Designing a minibinder against EspC from Nocardioides

The site on EspC, an excreted type VII (ESX) virulence factor from Nocardioides, is a long helical surface with nonpolar side chains flanked by charged ones. A binder has to cover the greasy stretch while giving the nearby charges either a partner or access to water. All structures and outcomes here are computed predictions, untested by experiment.

Target sequence: MNQPHGPQVGAELAELYLKGKSTLPLVAGEVNGAADNVQGATIYSAMSRSAALGLGASGCYDSFSAARSSLSMRLETLGQQLDTAGINIMKTARDLADVDAATSTAFRNHGGEFPQ

Starting minibinder, 94 residues: MARRRRGRRRRRRSREELEEELEEYRELRRLFSKFRSDALSPLTERKKFRIIYVLFEILRILPSVLKHHPGFSPRARARLRQLERRAFRILRDL

The predicted pose of the binder on its target:
């Protein structure tokens, strides 16, 4: 015979739910903000030179532009991964909390929410 | 009329070109340093720590749920283990 586990699991699932719903989106937003900052970084016209100056066809401009795009894309990917993980964690915790009345009551009491 | 036009012009022009390249190099180093400082500083330490902290919190909770409620169906346990694997993947790639 299993011990009653509803209130304990409900509270644990609510904690997990809040990490997915609130905490992960917060840090994802900070990563996405960093990606925006990188994408908005100025690449000055002084970085663009003719091939006659020995710095390549466009000087360093194309290299900095490529580095900016690559870094911005990597940060966007991380932000997306954190957002997606948050959604999956939130939904899984909520779905599993709906197993019985004691579990779902504890889930709500600890800040979990069920869709209407 | 019989001077080495290419040799003398190249030497003087070469020196001017080298000086211009050095100035451009210093300016590019300054701009790259500013770009790195402005764009990357907020993510390098503090933001990484916050991400790691949240993922460790998730990885603490998941085993506890699995341990305290062995009556979860195989499908429910698989969903929880998938969340665990996702958290580890993000940490690994961080």
């Amino acid at each position: 015979m299993n011990q009653p586990h509803g209130p304990q699991v409900g509270a644990e699932l609510a904690e997990l739910y809040l990490k997915g719903k609130s905490t992960l989106p917060l840090v994802a937003g900070e990563v996405n903000g960093a990606a925006d900052n990188v994408q908005g970084a100025t690449i000055y016209s002084a970085m663009s030179r003719s091939a006659a100056l020995g710095l390549g066809a466009s000087g360093c401009y194309d290299s900095f532009s490529a580095a900016r795009s690559s870094l911005s894309m990597r940060l966007e990917t991380l932000g997306q991964q954190l957002d997606t993980a948050g959604i999956n964690i939130m939904k899984t915790a909520r779905d599993l909390a709906d197993v019985d009345a004691a579990t779902s009551t504890a889930f709500r009491n600890h800040g979990g929410e069920f869709p209407q | 009329m019989a001077r080495r036009r290419r040799g003398r012009r190249r030497r003087r022009r070469s020196r001017e070109e080298l000086e211009e390249e050095l100035e451009e190099y210093r300016e590019l180093r300054r701009l790259f340093s500013k770009f790195r400082s402005d764009a990357l500083s907020p993510l390098t330490e503090r933001k990484k720590f916050r991400i790691i902290y949240v993922l460790f919190e998730i990885l603490r909770i998941l085993p506890s749920v699995l341990k305290h409620h062995p009556g979860f169906s195989p499908r429910a346990r698989a969903r929880l283990r998938q969340l665990e694997r996702r958290a580890f993947r993000i940490l690994r790639d961080l």

The binder has three helices. The first sets Leu28 and Leu31 against target Met47, and Phe32 against target Phe64. The second runs Ile58, Ile61 and Leu62 past target Leu16, and the third reaches from target Leu96 to Gln81. Each step changes the binder and is judged against the baseline, the best design so far.

Step 1, V54L, is predicted to diminish binding. Binder Val54 rests against target Thr23 and Leu24, and with leucine there the complex cannot be modelled reliably. The longer side chain may fit this spot poorly, so valine stays.

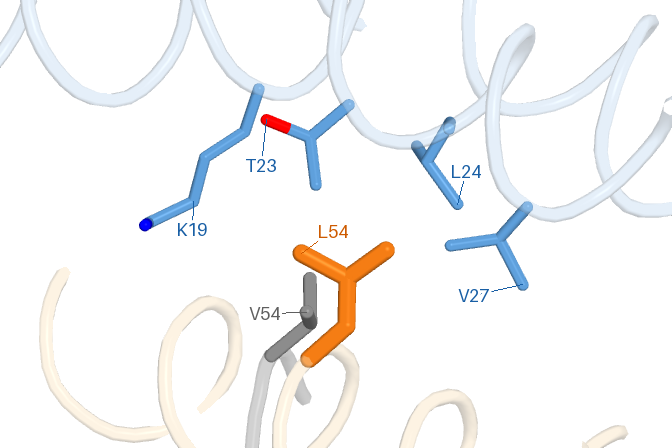
V54L near target Lys19, Thr23, Leu24 and Val27, with the old side chain gray, the new one orange and target residues blue. In every panel, a dashed line is a polar contact in that particular model; a bond that most other predictions lack is treated as absent in the text.

Step 2, F32W/L43V/I51D/E57Y, is far inferior by the score, and its placement on the target is uncertain. Binder Ile51 lies against target Val27 and Leu82, where an aspartate would probably be costly to bury. E57Y also removes a salt bridge to target Lys19, while the other substitutions resize the side chains meeting target Phe64 and Leu75. Any of these could contribute.

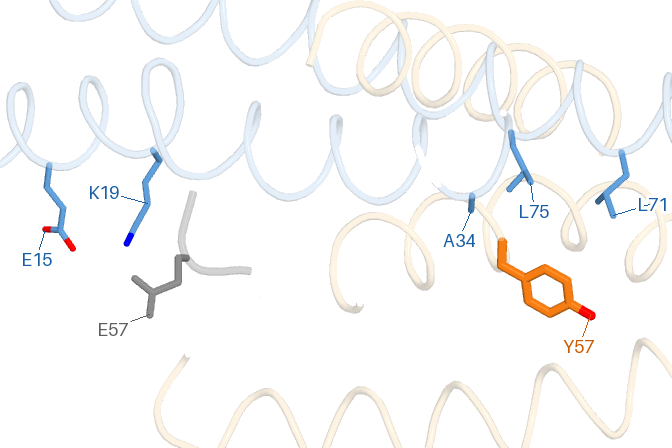
E57Y, overlaid on the baseline pose, with target residues including Glu15 and Lys19.

Step 3, K34R/L40R/I61H/L62N, is expected to give a much weaker binder, with no dependable binding mode. Binder Ile61 and Leu62 cover target Leu16, and binder Leu40 meets target Leu71. Making them all polar plausibly strips away hydrophobic cover, whereas K34R conserves a charge that only grazes target Tyr44.

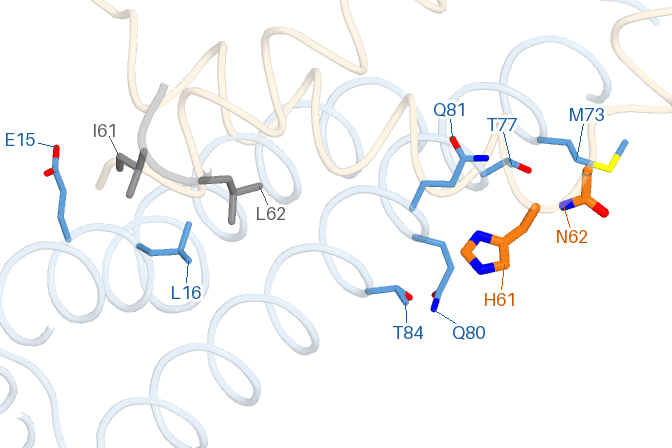
I61H and L62N, overlaid on the baseline pose, with target residues including Glu15 and Leu16.

In step 4, L62W is predicted to be strongly deleterious. Binder Leu62 contacts target Leu16, and the tryptophan variant finds no convincing fit. Since tryptophan is also hydrophobic, the likely difficulty is the size and shape of its rigid ring.

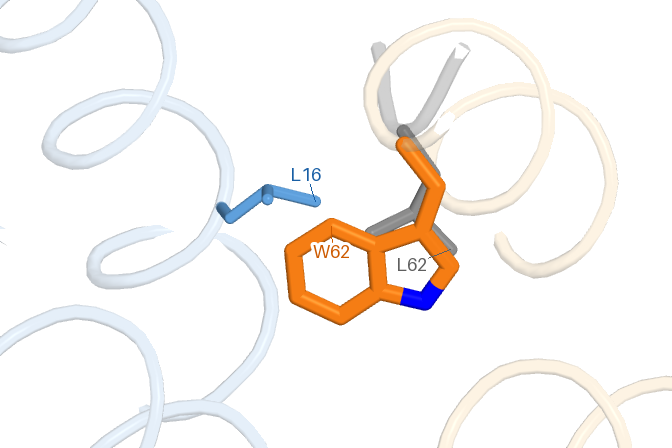
L62W beside target Leu16.

Step 5, A76P, is predicted to diminish binding sharply. Binder Ala76 sits in the third helix against target Leu96. Proline lacks a backbone amide hydrogen and may distort the helix here, though the modelled complex is too uncertain to show this.

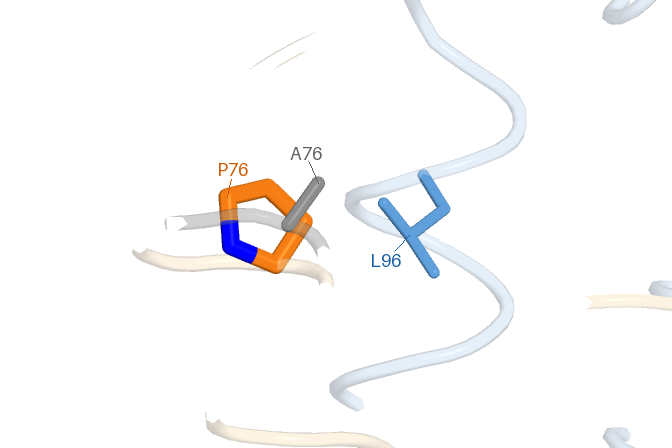
A76P beside target Leu96.

Step 6, V65I, is predicted to boost binding. In the second helix, binder Val65 touches target Glu12 and Leu13. Isoleucine keeps these contacts and also reaches target Leu16, although binder Ile61 loses touch with target Glu12. The extra carbon seems to fill spare room while preserving valine's branched shape. Ile65 enters the baseline.

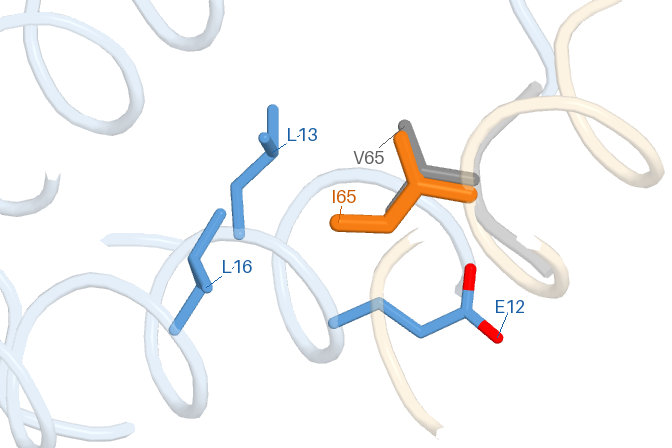
V65I with target Glu12, Leu13 and Leu16.

Step 7, E57D, is predicted to be neutral. Either acid at binder position 57 lies against target Lys19 and forms a salt bridge with it, which suggests that this pairing tolerates a shorter side chain. The baseline keeps Glu57.

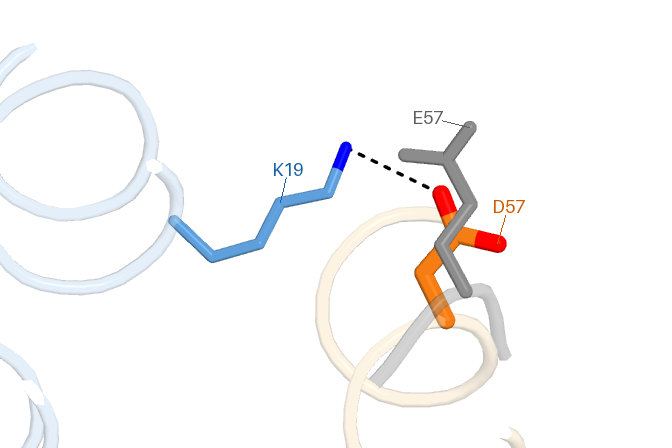
E57D beside target Lys19.

With A39W/R50H/V54L/L94Y, step 8 is far inferior by the score and yields no trustworthy complex. Aromatic rings replace binder Ala39 and Leu94, which meet target Leu71 and Leu78, and histidine is unlikely to sustain the salt bridge from binder Arg50 to target Glu30. V54L is unfavorable alone in step 1, but its share here is unknown.

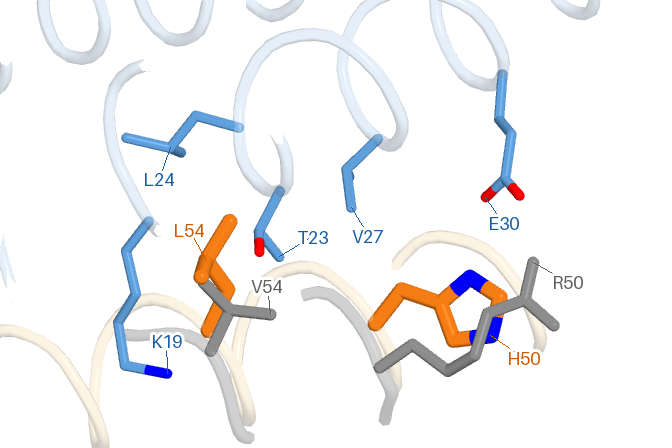
V54L and R50H with target Lys19, Thr23, Leu24, Val27 and Glu30.

Step 9 tries F35L/I51M/V54L/R86W, and a much weaker binder is expected. The substitutions remove the binder ring lying on target Ala67 and Arg68, put a flexible methionine by target Val27 and Leu82, and bring a bulky indole to target Ala85. With V54L again present and no settled pose, the causes cannot be separated.

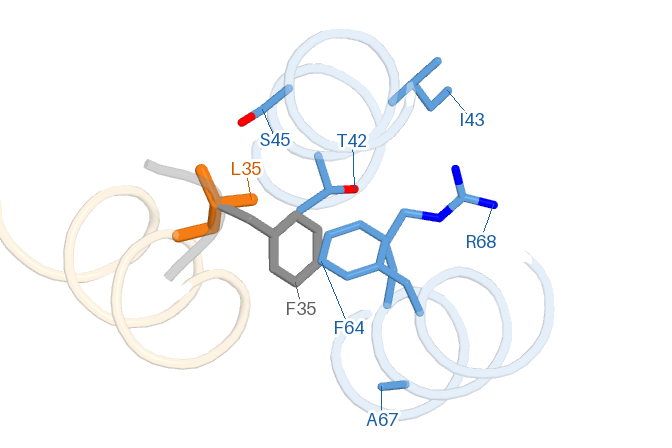
F35L with target residues including Phe64, Ala67 and Arg68.

Step 10, A39L/R50Q/L55A/L80R, is predicted to be highly deleterious, and the binder's position becomes unclear. L80R puts a charge where leucine meets target Leu96, and R50Q removes the charge paired with target Glu30. Binder Ala39 grows beside target Leu71. Binder Leu55 hardly reaches target Leu24, so trimming it might matter more to the binder's own fold.

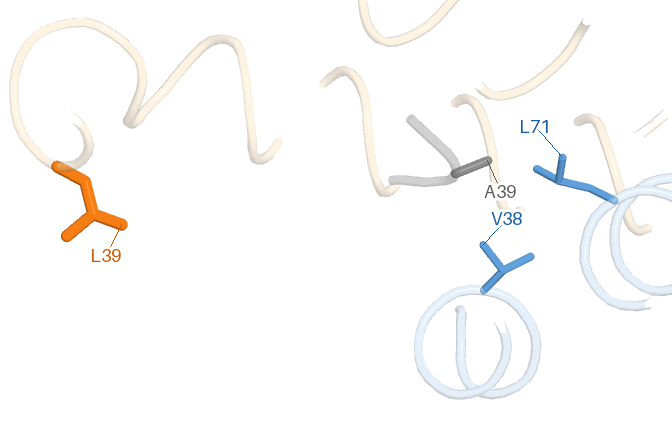
A39L, overlaid on the baseline pose, with target Val38 and Leu71.

In step 11, E57Y/I65N/H69M/I90W is predicted to diminish binding greatly. No reliable structure emerges, but I65N is a reasonable suspect because it places a polar amide against target Leu13 and Leu16. The variant also gives up the salt bridge to target Lys19, alters the loop residue on target Val9, and may crowd target Gln81 and Leu82 with tryptophan.

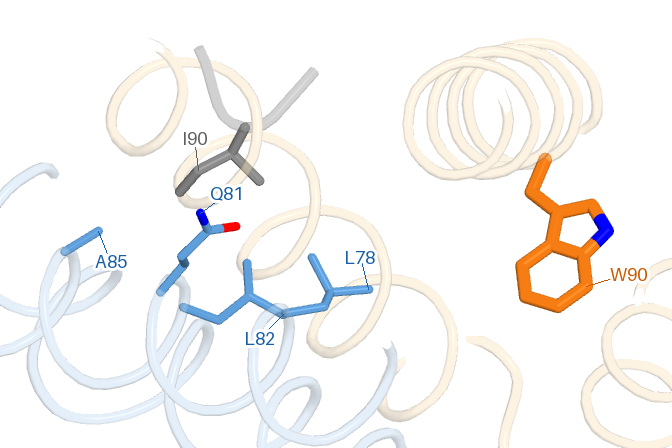
I90W, overlaid on the baseline pose, with target Leu78, Gln81, Leu82 and Ala85.

Step 12, V54E/H68K/H69R/A76K, is superior by the score. Binder Glu54 keeps valine's contact with target Thr23, leaves Leu24 and forms a salt bridge with target Lys19. Binder Lys68 trades histidine's hydrogen bonds to target Gln8 and Glu12 for a salt bridge to Glu12, lying along target His5, Gln8 and Val9. In the following loop, binder Arg69 stays on target Val9 and adds a salt bridge to target Asp100 and a hydrogen bond to Thr103. Binder Lys76 touches target Leu96, as alanine does.

The new charge pairs plausibly outweigh the loss of the bridge between binder Arg50 and target Glu30, though no substitution can be credited alone. All four are carried forward.

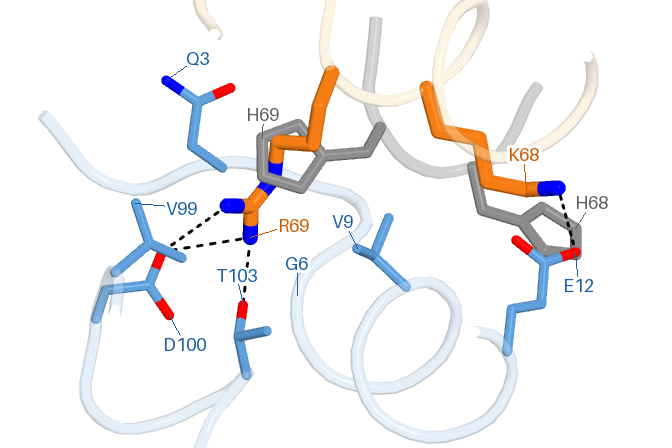
H69R and H68K with target residues including Val9, Glu12, Asp100 and Thr103.

Step 13, F32V/K68N/R69Y/I90N, is expected to be a far weaker binder. Binder Asn68 holds target Glu12 by a hydrogen bond in place of the salt bridge, and binder Tyr69 rests on target Val9 and Val99 without the links to Asp100 and Thr103. Binder Asn90 only skims target Gln81 and Leu82, and binder Ile51 also loses Leu82. Binder Val32 still reaches target Phe64. Both charge pairing and nonpolar packing appear to suffer.

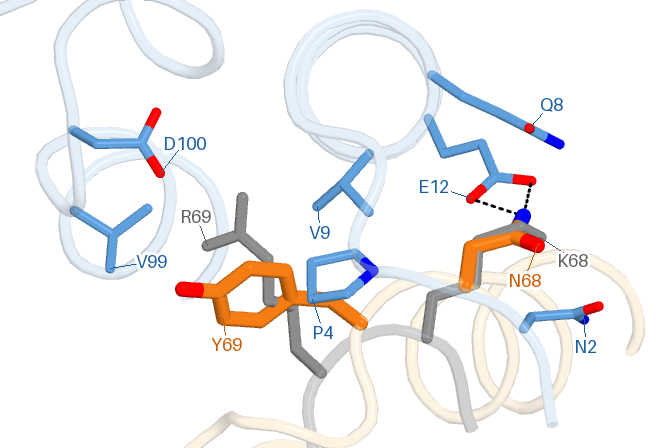
R69Y and K68N with target residues including Gln8, Val9, Glu12, Val99 and Asp100.

Step 14, F32M/F35M/R50E/R86Y, is about level with the baseline by the score. Both methionines touch target Phe64, and binder Met35 retains target Ala41 and Arg68, so flexible nonpolar chains seem able to stand in for the rings. Binder Tyr86 extends from target Ala85 to Gln81 and Thr84, while binder Glu50 loses arginine's contact with target Val27. Gains and losses may cancel, and the set is not kept.

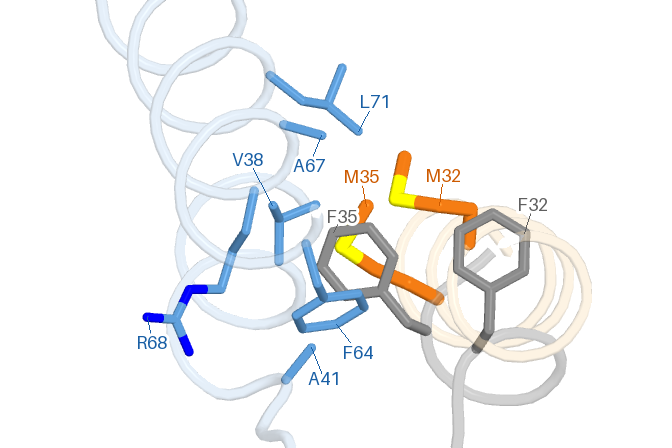
F35M and F32M with target residues including Ala41, Phe64, Ala67 and Arg68.

For step 15, F32V/E54A/I58V/R60Y, the prediction is strongly deleterious. Binder Ala54 loses the salt bridge to target Lys19, and binder Tyr60 the one to target Glu15. Binder Val58 no longer reaches target Leu24, while binder Val32 stays on target Phe64. Bridges form from binder Arg50 to target Glu30 and from binder Glu57 to target Lys19, but apparently do not compensate.

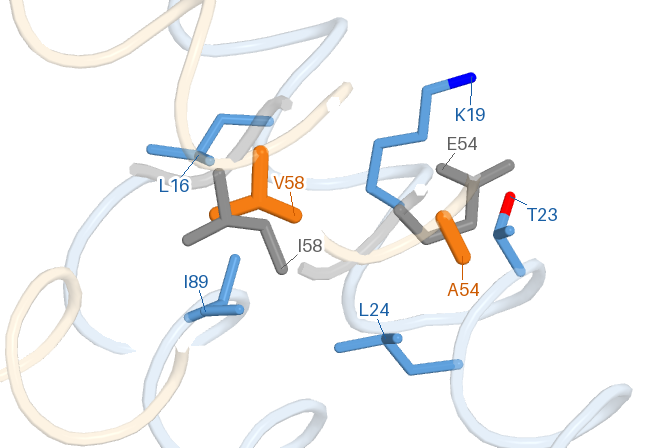
I58V and E54A with target Leu16, Lys19, Thr23, Leu24 and Ile89.

Step 16, L31V/F35V/I61Y/K68E, is far inferior by the score, with no credible docked arrangement. K68E reverses the charge facing target Glu12, probably turning attraction into repulsion. The valines shrink the side chains covering target Tyr44, Met47, Ala41 and Arg68, and tyrosine may be too large beside target Leu16.

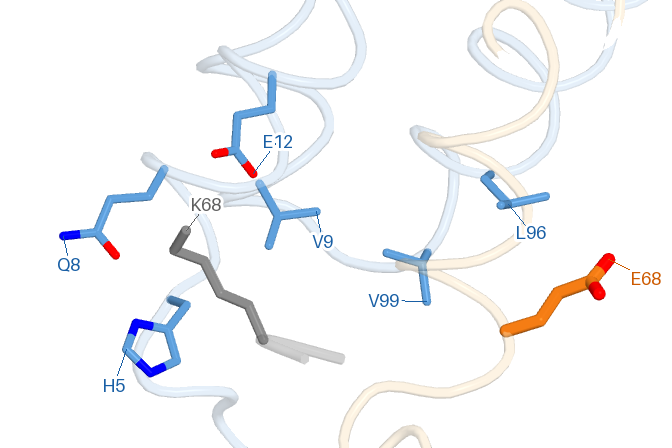
K68E, overlaid on the baseline pose, with target residues including His5, Gln8, Val9 and Glu12.

Step 17, E24F/I58R/F72W/D93Q, is predicted to diminish binding severely and leaves the pose unresolved. I58R is the likeliest cause on chemical grounds, since it introduces a charge among target Leu16, Leu24 and Ile89. F72W also enlarges the ring on target Leu96, whereas binder Glu24 and Asp93 have little target contact to lose.

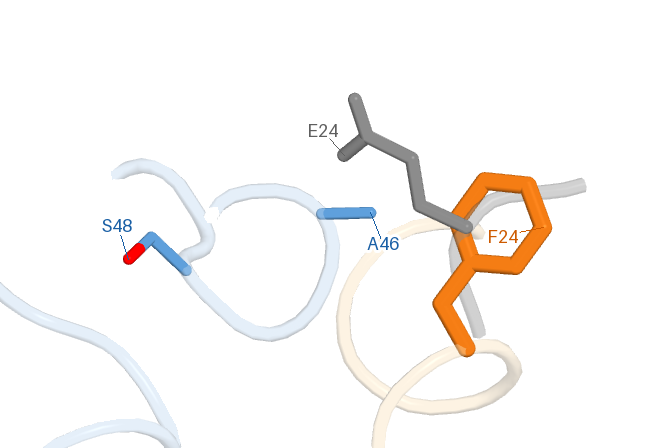
E24F, overlaid on the baseline pose, with target Ala46 and Ser48.

Step 18, T44V/K47A/L80I/R86E, is predicted to be beneficial. Binder Glu86 remains against target Ala85 and adds hydrogen bonds to its backbone and to target Asn88. Binder Ala47 settles on target Val31, where lysine merely brushes target Glu30. Binder Ile80 keeps target Leu96, and binder Val44 makes only glancing contact. Elsewhere, binder Arg50 regains its bridge to target Glu30, while some nonpolar contacts go, including that of binder Ile51 with target Val27. The gain belongs to the whole set, which is kept.

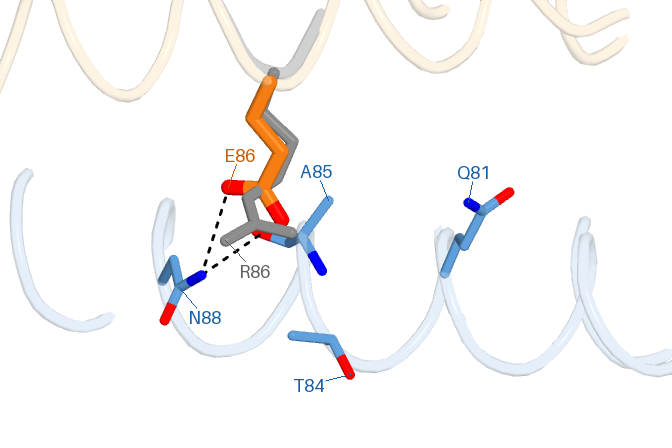
R86E with target Gln81, Thr84, Ala85 and Asn88.

The best design is that of step 18, carrying T44V/K47A/V54E/V65I/H68K/H69R/A76K/L80I/R86E. It is far superior to the start by the score, and its interface is predicted with confidence.

Final sequence: MARRRRGRRRRRRSREELEEELEEYRELRRLFSKFRSDALSPLVERAKFRIIYELFEILRILPSILKKRPGFSPRKRARIRQLEREAFRILRDL

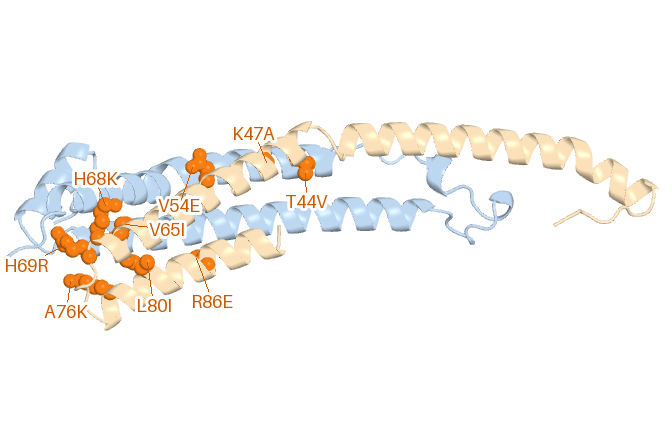
The final complex, with the target pale blue, the binder pale orange and side chains that differ from the start as orange spheres.

The predictions favor a binder with a medium-sized aliphatic core. Binder Ile58, Ile61, Leu62 and Ile65 cover the patch around target Leu13 and Leu16, while binder Ile51, Ile90 and Leu94 cover target Leu78 and Leu82. Binder Phe72 and Ile80 meet target Leu96, and binder positions 32 and 35 appear to accept phenylalanine or methionine. The clearest evidence, from single substitutions, supports isoleucine over valine at 65 and leucine over tryptophan at 62.

Around that core, the predictions favor complementary polar groups: binder Glu54 for target Lys19, Arg50 for target Glu30, Arg60 for target Glu15, Lys68 for target Glu12, Arg69 for target Asp100 and Glu86 for target Asn88. These preferences rest on combined substitutions and are individually less certain. The predictions disfavor leucine at binder position 54, tryptophan at 62 and proline at 76. More tentatively, they also disfavor an acid at 68 and polar or charged side chains at core positions 51, 58, 61, 62, 65, 80 and 90.